Nanobody mutations against an Rv0428c-like SH3 domain protein

The target was the histone acetyltransferase Rv0428c-like SH3 domain-containing protein.

Target sequence: MPPRQFLLTAEPGIRVVVRYRIDDGLTDALGYLLDTSDNSCTVRTRTSDVEIPLAMVIAAKEVPPPPPRRQSVRHAGGSLPPA

Starting nanobody, numbered sequentially: QLQLQESGPGLVKPSETLSLTCTVSGGSISSGAAYWGWIRQPPGKGLEWIGDILIGGTTLYNPSLENRVTISVDTSKNQFSLKLSSVTAADTAVYYCARKDAEDPIIHLGRVRGQGTLVTVSS

Predicted complex (target, then binder):
């Protein structure tokens, strides 16, 4: 499936990897897809929300949830799992 | 030290399948912190990303090659492989296997890669 079509039709909240062009080459955003508009998508990574122009996307796919981690002491609320 | 080494035939006929194996030594392919993938450099051109196996086993391929590429892992042999079907002269390149950290800002360059192996597609 073309990455633009995948991102436009995916359910918000699924975990994705989005590989996209930057000035120095390629990079990934790995995390939860918050929304997709006609021109961009937003991925909530472990550290930030990343807005990615769809024109820069070269690949995108749903990924499984992260492997279990040891019990993190910093995780006290009902927040999203780590990216 | 972690080391990667490509192996496979250096000459492949047009329309056939290019098949390479990367053997990883000095570390485990199953460590869970890295992507394992393939890059190539056609003569006189820049590096082109082919594909990776990501954390969790999901494969991500360059869309220009997606219909012809398969990357797979054999954890018992600490190896991963590339198959590229229906090759033409345009697939002649030096092929590199690479380990990429998931947090590396430049994915397609790979910080640790093999020495490379030339694959020529020719009658």
């Amino acid at each position: 499936m073309p990455p633009r079509q995948f991102l436009l039709t995916a359910e918000p909240g699924i975990r994705v990897v989005v590989r996209y062009r930057i000035d120095d080459g390629l990079t990934d955003a790995l995390g939860y897809l918050l929304d997709t508009s006609d021109n961009s998508c937003t991925v909530r990574t472990r550290t930030s929300d990343v807005e990615i122009p769809l024109a820069m996307v070269i690949a995108a796919k749903e990924v499984p949830p992260p492997p279990p981690r040891r019990q993190s002491v910093r995780h006290a609320g009902g927040s999203l799992p780590p990216a | 030290q972690l080391q990667l080494q490509e192996s496979g035939p250096g000459l492949v006929k047009p329309s056939e399948t290019l098949s390479l194996t990367c053997t990883v030594s000095g570390g485990s392919i199953s460590s869970g912190a890295a992507y394992w993938g393939w890059i190539r450099q056609p003569p006189g051109k820049g590096l082109e990303w082919i594909g990776d196996i990501l954390i969790g086993g999901t494969t991500l391929y360059n869309p220009s090659l997606e219909n012809r590429v398969t990357i797979s892992v054999d954890t018992s042999k600490n190896q991963f492989s590339l198959k590229l079907s229906s090759v033409t002269a345009a697939d002649t390149a030096v092929y590199y296997c690479a380990r990429k950290d998931a947090e590396d800002p430049i994915i397609h360059l790979g910080r640790v890669r093999g020495q490379g192996t030339l694959v020529t597609v020719s009658s």

All structures and binding outcomes here were computed, not measured.

The first candidate was D52F in CDR2, where the aspartate formed a salt bridge with target R19. Introducing it was predicted to lower binding. The variant had no reliable pose, but losing the charge partner for R19 was a plausible cause.

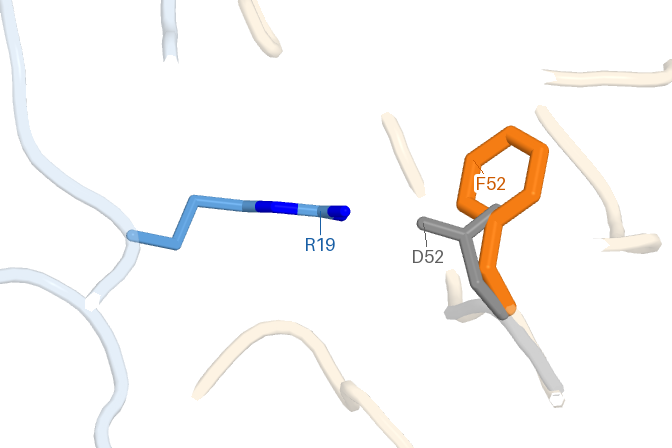
D52F overlaid on the earlier pose, with the old side chain gray, the new one orange and target R19 blue. Here and below, any dashes link polar atoms that lie close in one sampled model; the text goes by what most predictions agree on, which may be fewer bonds.

Next came Y35N/D52S/L60I/H108G. Binder Y35 had grazed target R19, D28 and L30, D52 had paired with R19, L60 had rested on V17, R19 and A59, and H108 had contacted G25 and hydrogen-bonded to the L26 backbone. The predicted effect was detrimental. No dependable pose emerged, and no single mutation could be blamed, although the salt bridge was again removed.

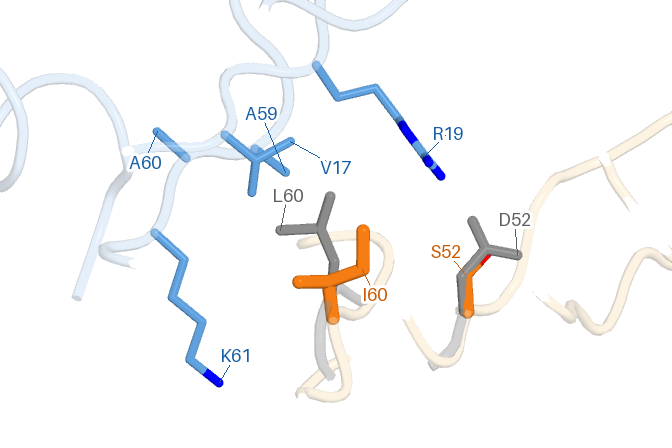
L60I and D52S overlaid on the earlier pose, near target V17, R19, A59 and K61.

T58I changed a CDR2 threonine lying against target K61 and V63. Following this mutation, predicted binding was enhanced, and it became the baseline. The isoleucine kept both contacts and reached target P64, probably suiting this largely nonpolar patch better than a hydroxyl did. Elsewhere, binder Y35 gained a hydrogen bond to target D28.

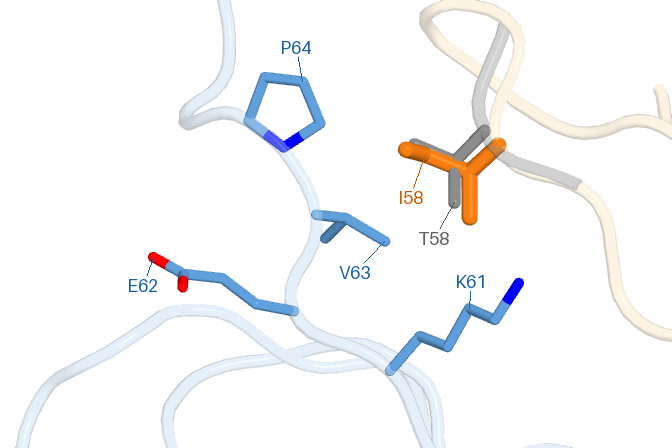
T58I beside target K61, V63 and P64.

I58S/L60D replaced that isoleucine along with the leucine that now touched target V17, R19 and K61. With both present, the binder's hold was expected to loosen greatly. The variant could not be placed reliably. Two short polar side chains presumably could not cover the target's valines as the hydrophobic pair had.

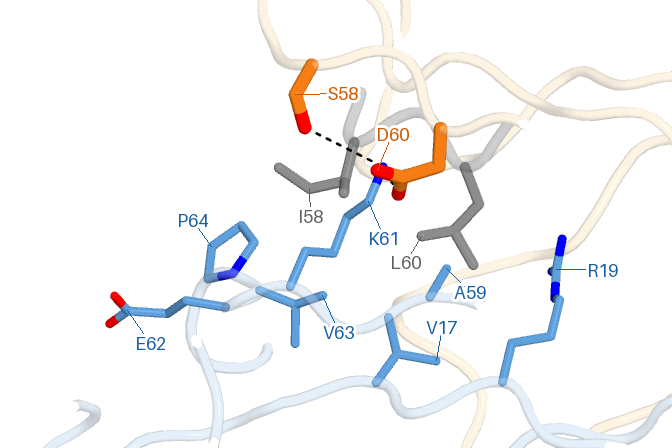
I58S/L60D with target V17, R19, K61, V63 and P64.

L60W altered only the leucine over target V17, R19 and K61. Introducing it lowered predicted binding. There was no trustworthy pose to inspect, but hydrophobicity alone seemed insufficient, and the indole may have been too bulky.

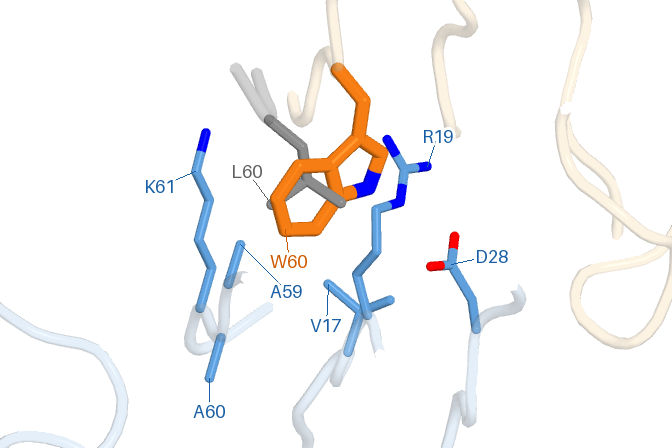
L60W near target V17, R19 and K61.

L60Q put an amide in place of the same leucine. The computed effect was strongly detrimental, again without a settled pose. Since glutamine is close to leucine in size, polarity next to target V17 was the likelier problem.

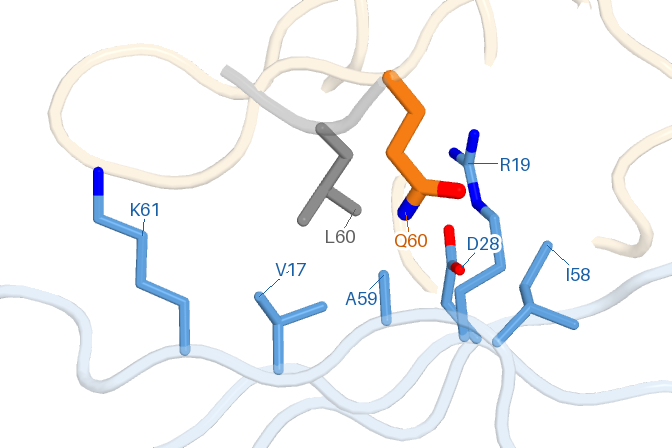
L60Q near target V17, R19 and K61.

Y35F/I55Y changed the CDR1 tyrosine bonded to target D28 and a CDR2 isoleucine that only brushed target P64. Modelled binding was enhanced, and the pair joined the baseline. F35 lay against target V17, while Y55 hydrogen-bonded to target R15 and the P64 backbone and ran along the prolines from P64 to P67. Binder K100 also gained a salt bridge to target D28. Aromatic rings pack well on proline, which may have helped, but this candidate did not separate the two mutations.

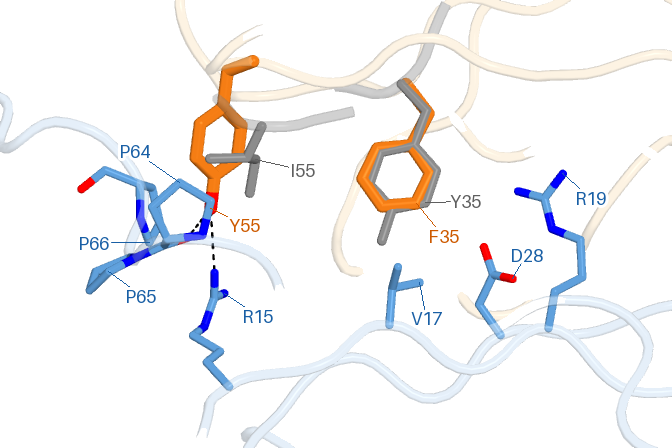
Y35F/I55Y with target R15, V17, D28 and P64 to P66, the old binder overlaid on the new pose.

L60V shortened the leucine, which in this baseline contacted target V17 and K61. With valine there, the hold was predicted to loosen. It only skimmed target V17 and A59, suggesting that the position needed leucine's reach as well as its hydrophobicity.

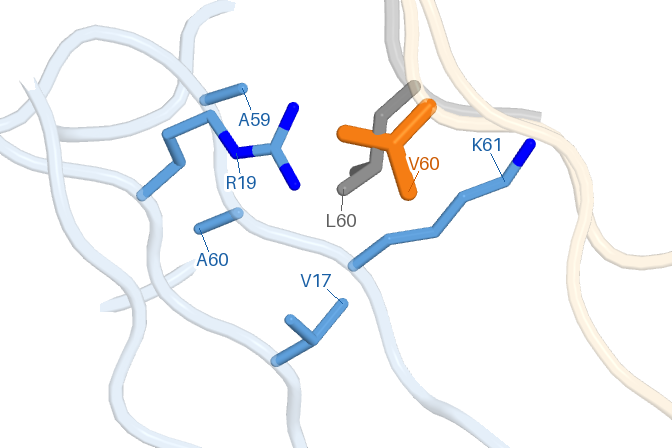
L60V near target V17, A59 and K61.

G57E/A102I/E103G/P105V combined a CDR2 mutation with three in CDR3. Binder G57 had no stable contact, A102 grazed target L30, E103 formed salt bridges with target R15 and R46, and the P105 backbone bonded to target T27. Introducing the set was predicted to raise binding, and all four were carried forward.

The pose shifted. I102 settled on target L30, V105 covered target I22, D24 and G25, and the G103 backbone bonded to target T27 and D28. Binder D104 added a backbone bond to T27, while E57 found no lasting partner. A closer fit of CDR3 along the target strand may have outweighed the lost salt bridges, though the shift also left binder K100 near the like-charged target R19.

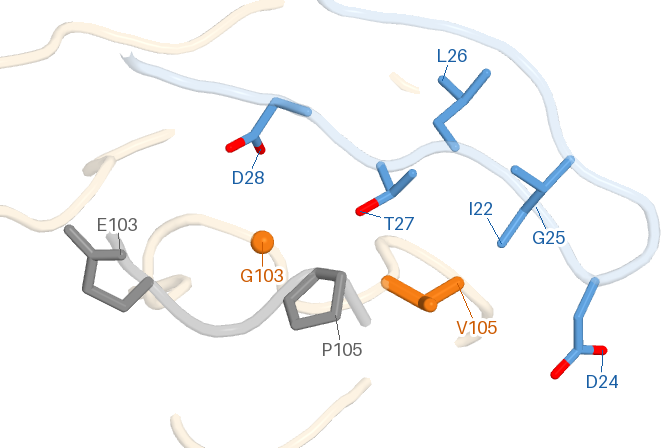
E103G and P105V with target I22 and D24 to D28, the old binder overlaid on the new pose.

A33D changed a CDR1 alanine that made no persistent contact. Its predicted effect was neutral, and it was not kept. The aspartate did not engage the target either, which probably explained the indifference.

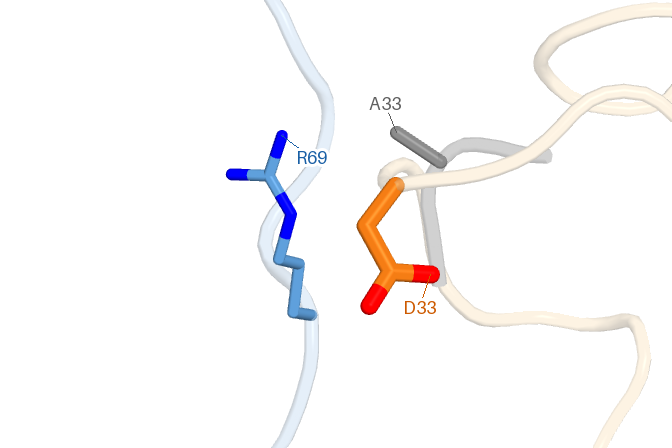
A33D with target R69.

F35Y returned a hydroxyl to the ring resting on target V17 and D28. Following this reversion, predicted binding was sharply reduced. The tyrosine hydrogen-bonded to D28 but left V17, and binder G103 lost its backbone bonds to target T27 and D28. The hydroxyl may have competed with CDR3 for that stretch of strand, so the added hydrogen bond came at a net cost.

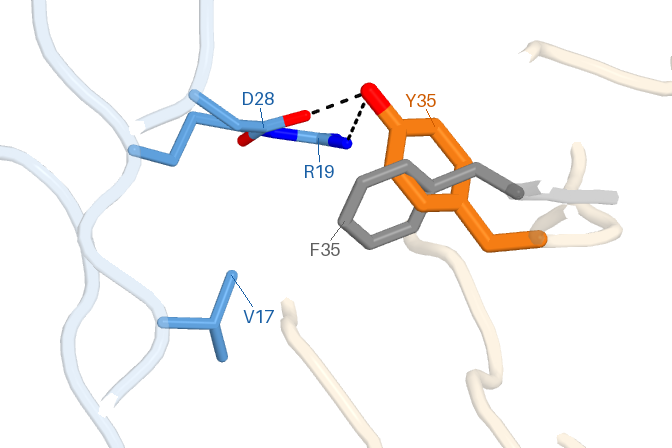
F35Y beside target V17, R19 and D28.

Y55I removed the tyrosine that bonded to target R15 and now leaned on V63. With isoleucine restored, the hold was expected to loosen. I55 made no stable contact, and binder F35 lost its packing. Binder E57 picked up a salt bridge to R15, apparently too little to replace the tyrosine.

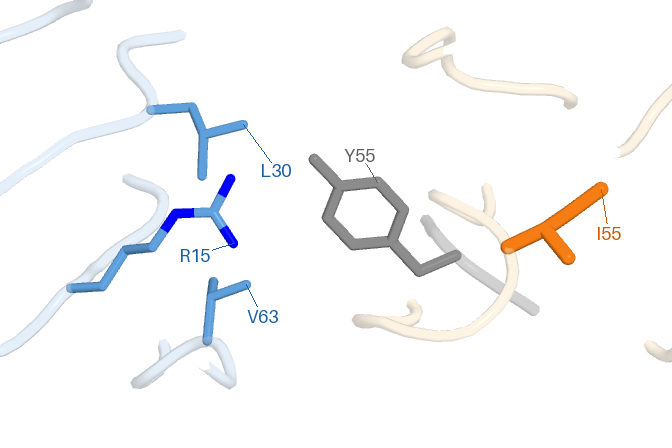
Y55I near target R15, L30 and V63.

V105G deleted the side chain covering target I22, D24 and G25. Introducing it was predicted to lower binding substantially. The glycine made a backbone bond to target T27, but binder G103 and D104 lost theirs to that residue. Valine likely both packed against the target loop and kept CDR3 in register.

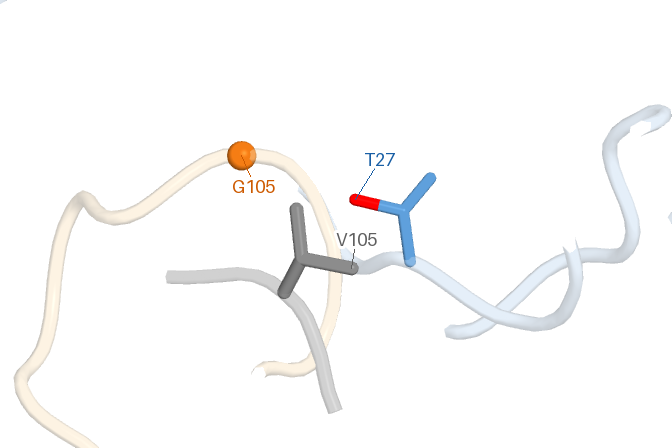
V105G with target T27, the old binder overlaid on the new pose.

F35E/I107Y replaced the ring on target V17 and D28 and a CDR3 isoleucine touching target D24. The modelled effect was severely detrimental. E35 formed a salt bridge with target R19 but sat near the negative D28, while Y107 lay on target G25 and L26. Repulsion and lost CDR3 backbone bonds were plausible causes, though neither mutation was tested alone.

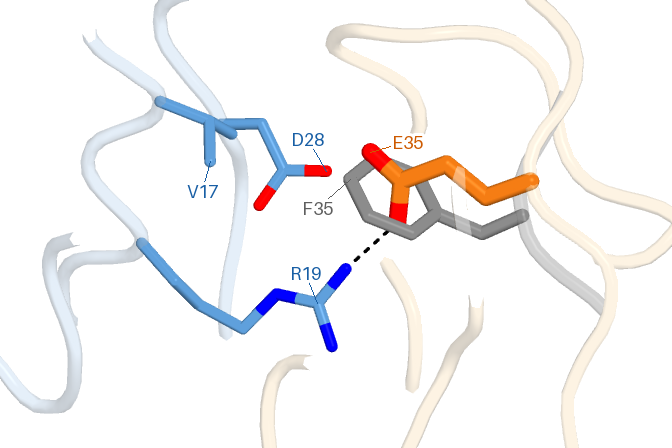
F35E beside target V17, R19 and D28.

K100S removed a CDR3 lysine that paired with target D28 but also sat close to target R19. Following the change, computed binding was enhanced, and it entered the baseline. Serine made no lasting contact, so the gain probably came from relieving repulsion or crowding that had cost more than the salt bridge supplied.

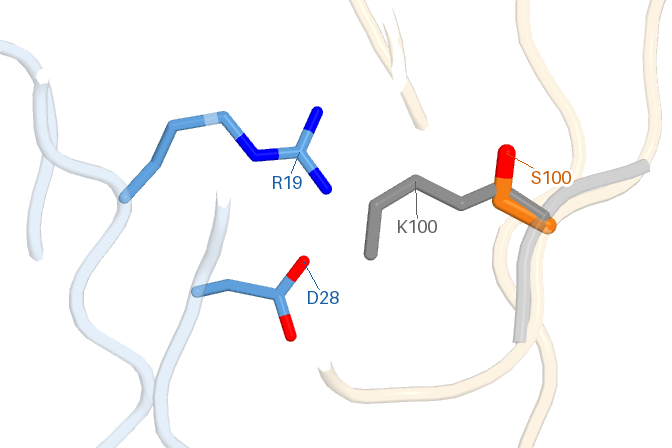
K100S near target R19 and D28.

F35H/L60N/G103H/D104S changed the ring on target V17 and D28, the leucine on target V17, A59 and K61, and two residues whose backbones bonded to the T27 strand. With these present, the hold was predicted to loosen markedly. No reliable pose was found. More polar residues over V17 fitted the earlier losses, but the individual contributions were unresolved.

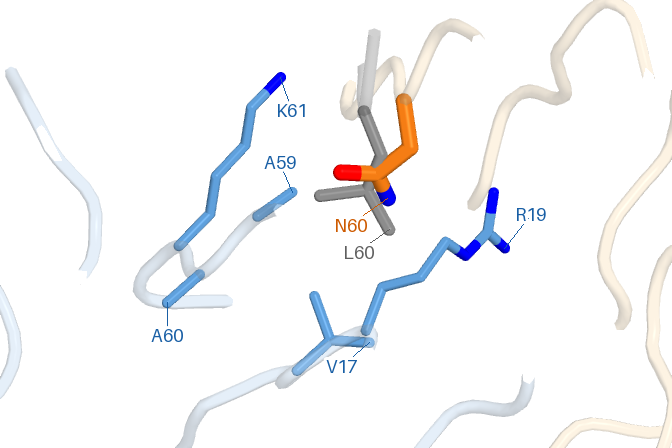
L60N near target V17, A59 and K61.

Y55I was then tried on the S100 baseline, again removing the contacts with target R15 and V63. Introducing it lowered predicted binding steeply. As before, I55 sat idle and binder E57 paired with R15. This time binder I58 also lost target P64 and L60 lost target K61, suggesting that the tyrosine helped seat the rest of CDR2.

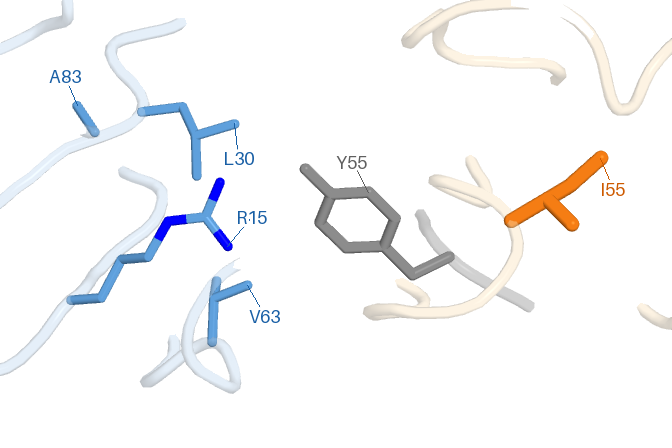
Y55I with target R15, L30 and V63.

F35Y/E57G/S100R/V105I altered the ring on target V17 and D28, two residues without stable contacts, and the valine on target I22 and D24. The predicted effect was strongly detrimental. Y35 and I105 kept the same partners, and G57 and R100 had none, so direct contacts explained little. Binder G103 did lose its bond to target D28, as it had with F35Y alone.

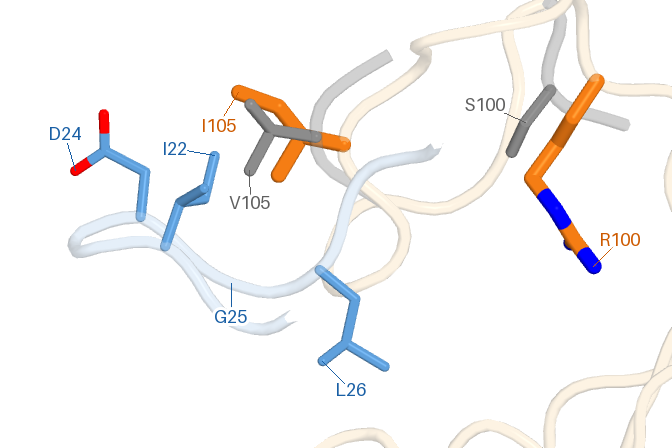
V105I and S100R with target I22, D24, G25 and L26.

The best design was the baseline reached with K100S. It carried Y35F/I55Y/G57E/T58I/K100S/A102I/E103G/P105V, had a confidently modelled interface, and was predicted to bind far better than the start.

Final sequence: QLQLQESGPGLVKPSETLSLTCTVSGGSISSGAAFWGWIRQPPGKGLEWIGDILYGEITLYNPSLENRVTISVDTSKNQFSLKLSSVTAADTAVYYCARSDIGDVIIHLGRVRGQGTLVTVSS

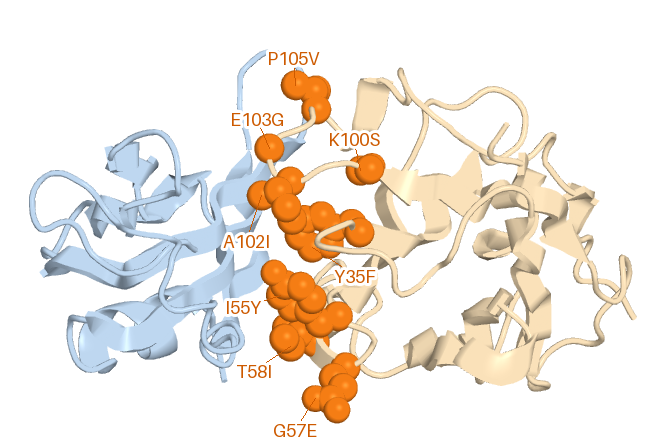
The final complex, with the target pale blue, the binder pale orange and the mutated side chains as orange spheres.

Overall, the predictions favored well-fitted nonpolar cover for target V17, from phenylalanine at binder position 35 and leucine at 60. They also favored isoleucine at 58 against target K61, V63 and P64, tyrosine at 55 to reach target R15, and aspartate at 52 opposite target R19. Framework W49 and P63 contacted target I58 but were never varied.

In CDR3, the preferred arrangement bonded the backbone of G103, D104 and I106 to target L26 through D28, flanked by I102 on target L30 and V105 on target I22 and D24. Of these positions, only 105 was tested alone. Small, neutral serine was preferred to lysine at 100. The changes to avoid, by these predictions, were a hydroxyl on the ring at 35, a polar, shorter or much larger residue at 60, glycine at 105, and loss of D52 or Y55. A new hydrogen bond or salt bridge did not make up for disturbed packing and backbone pairing.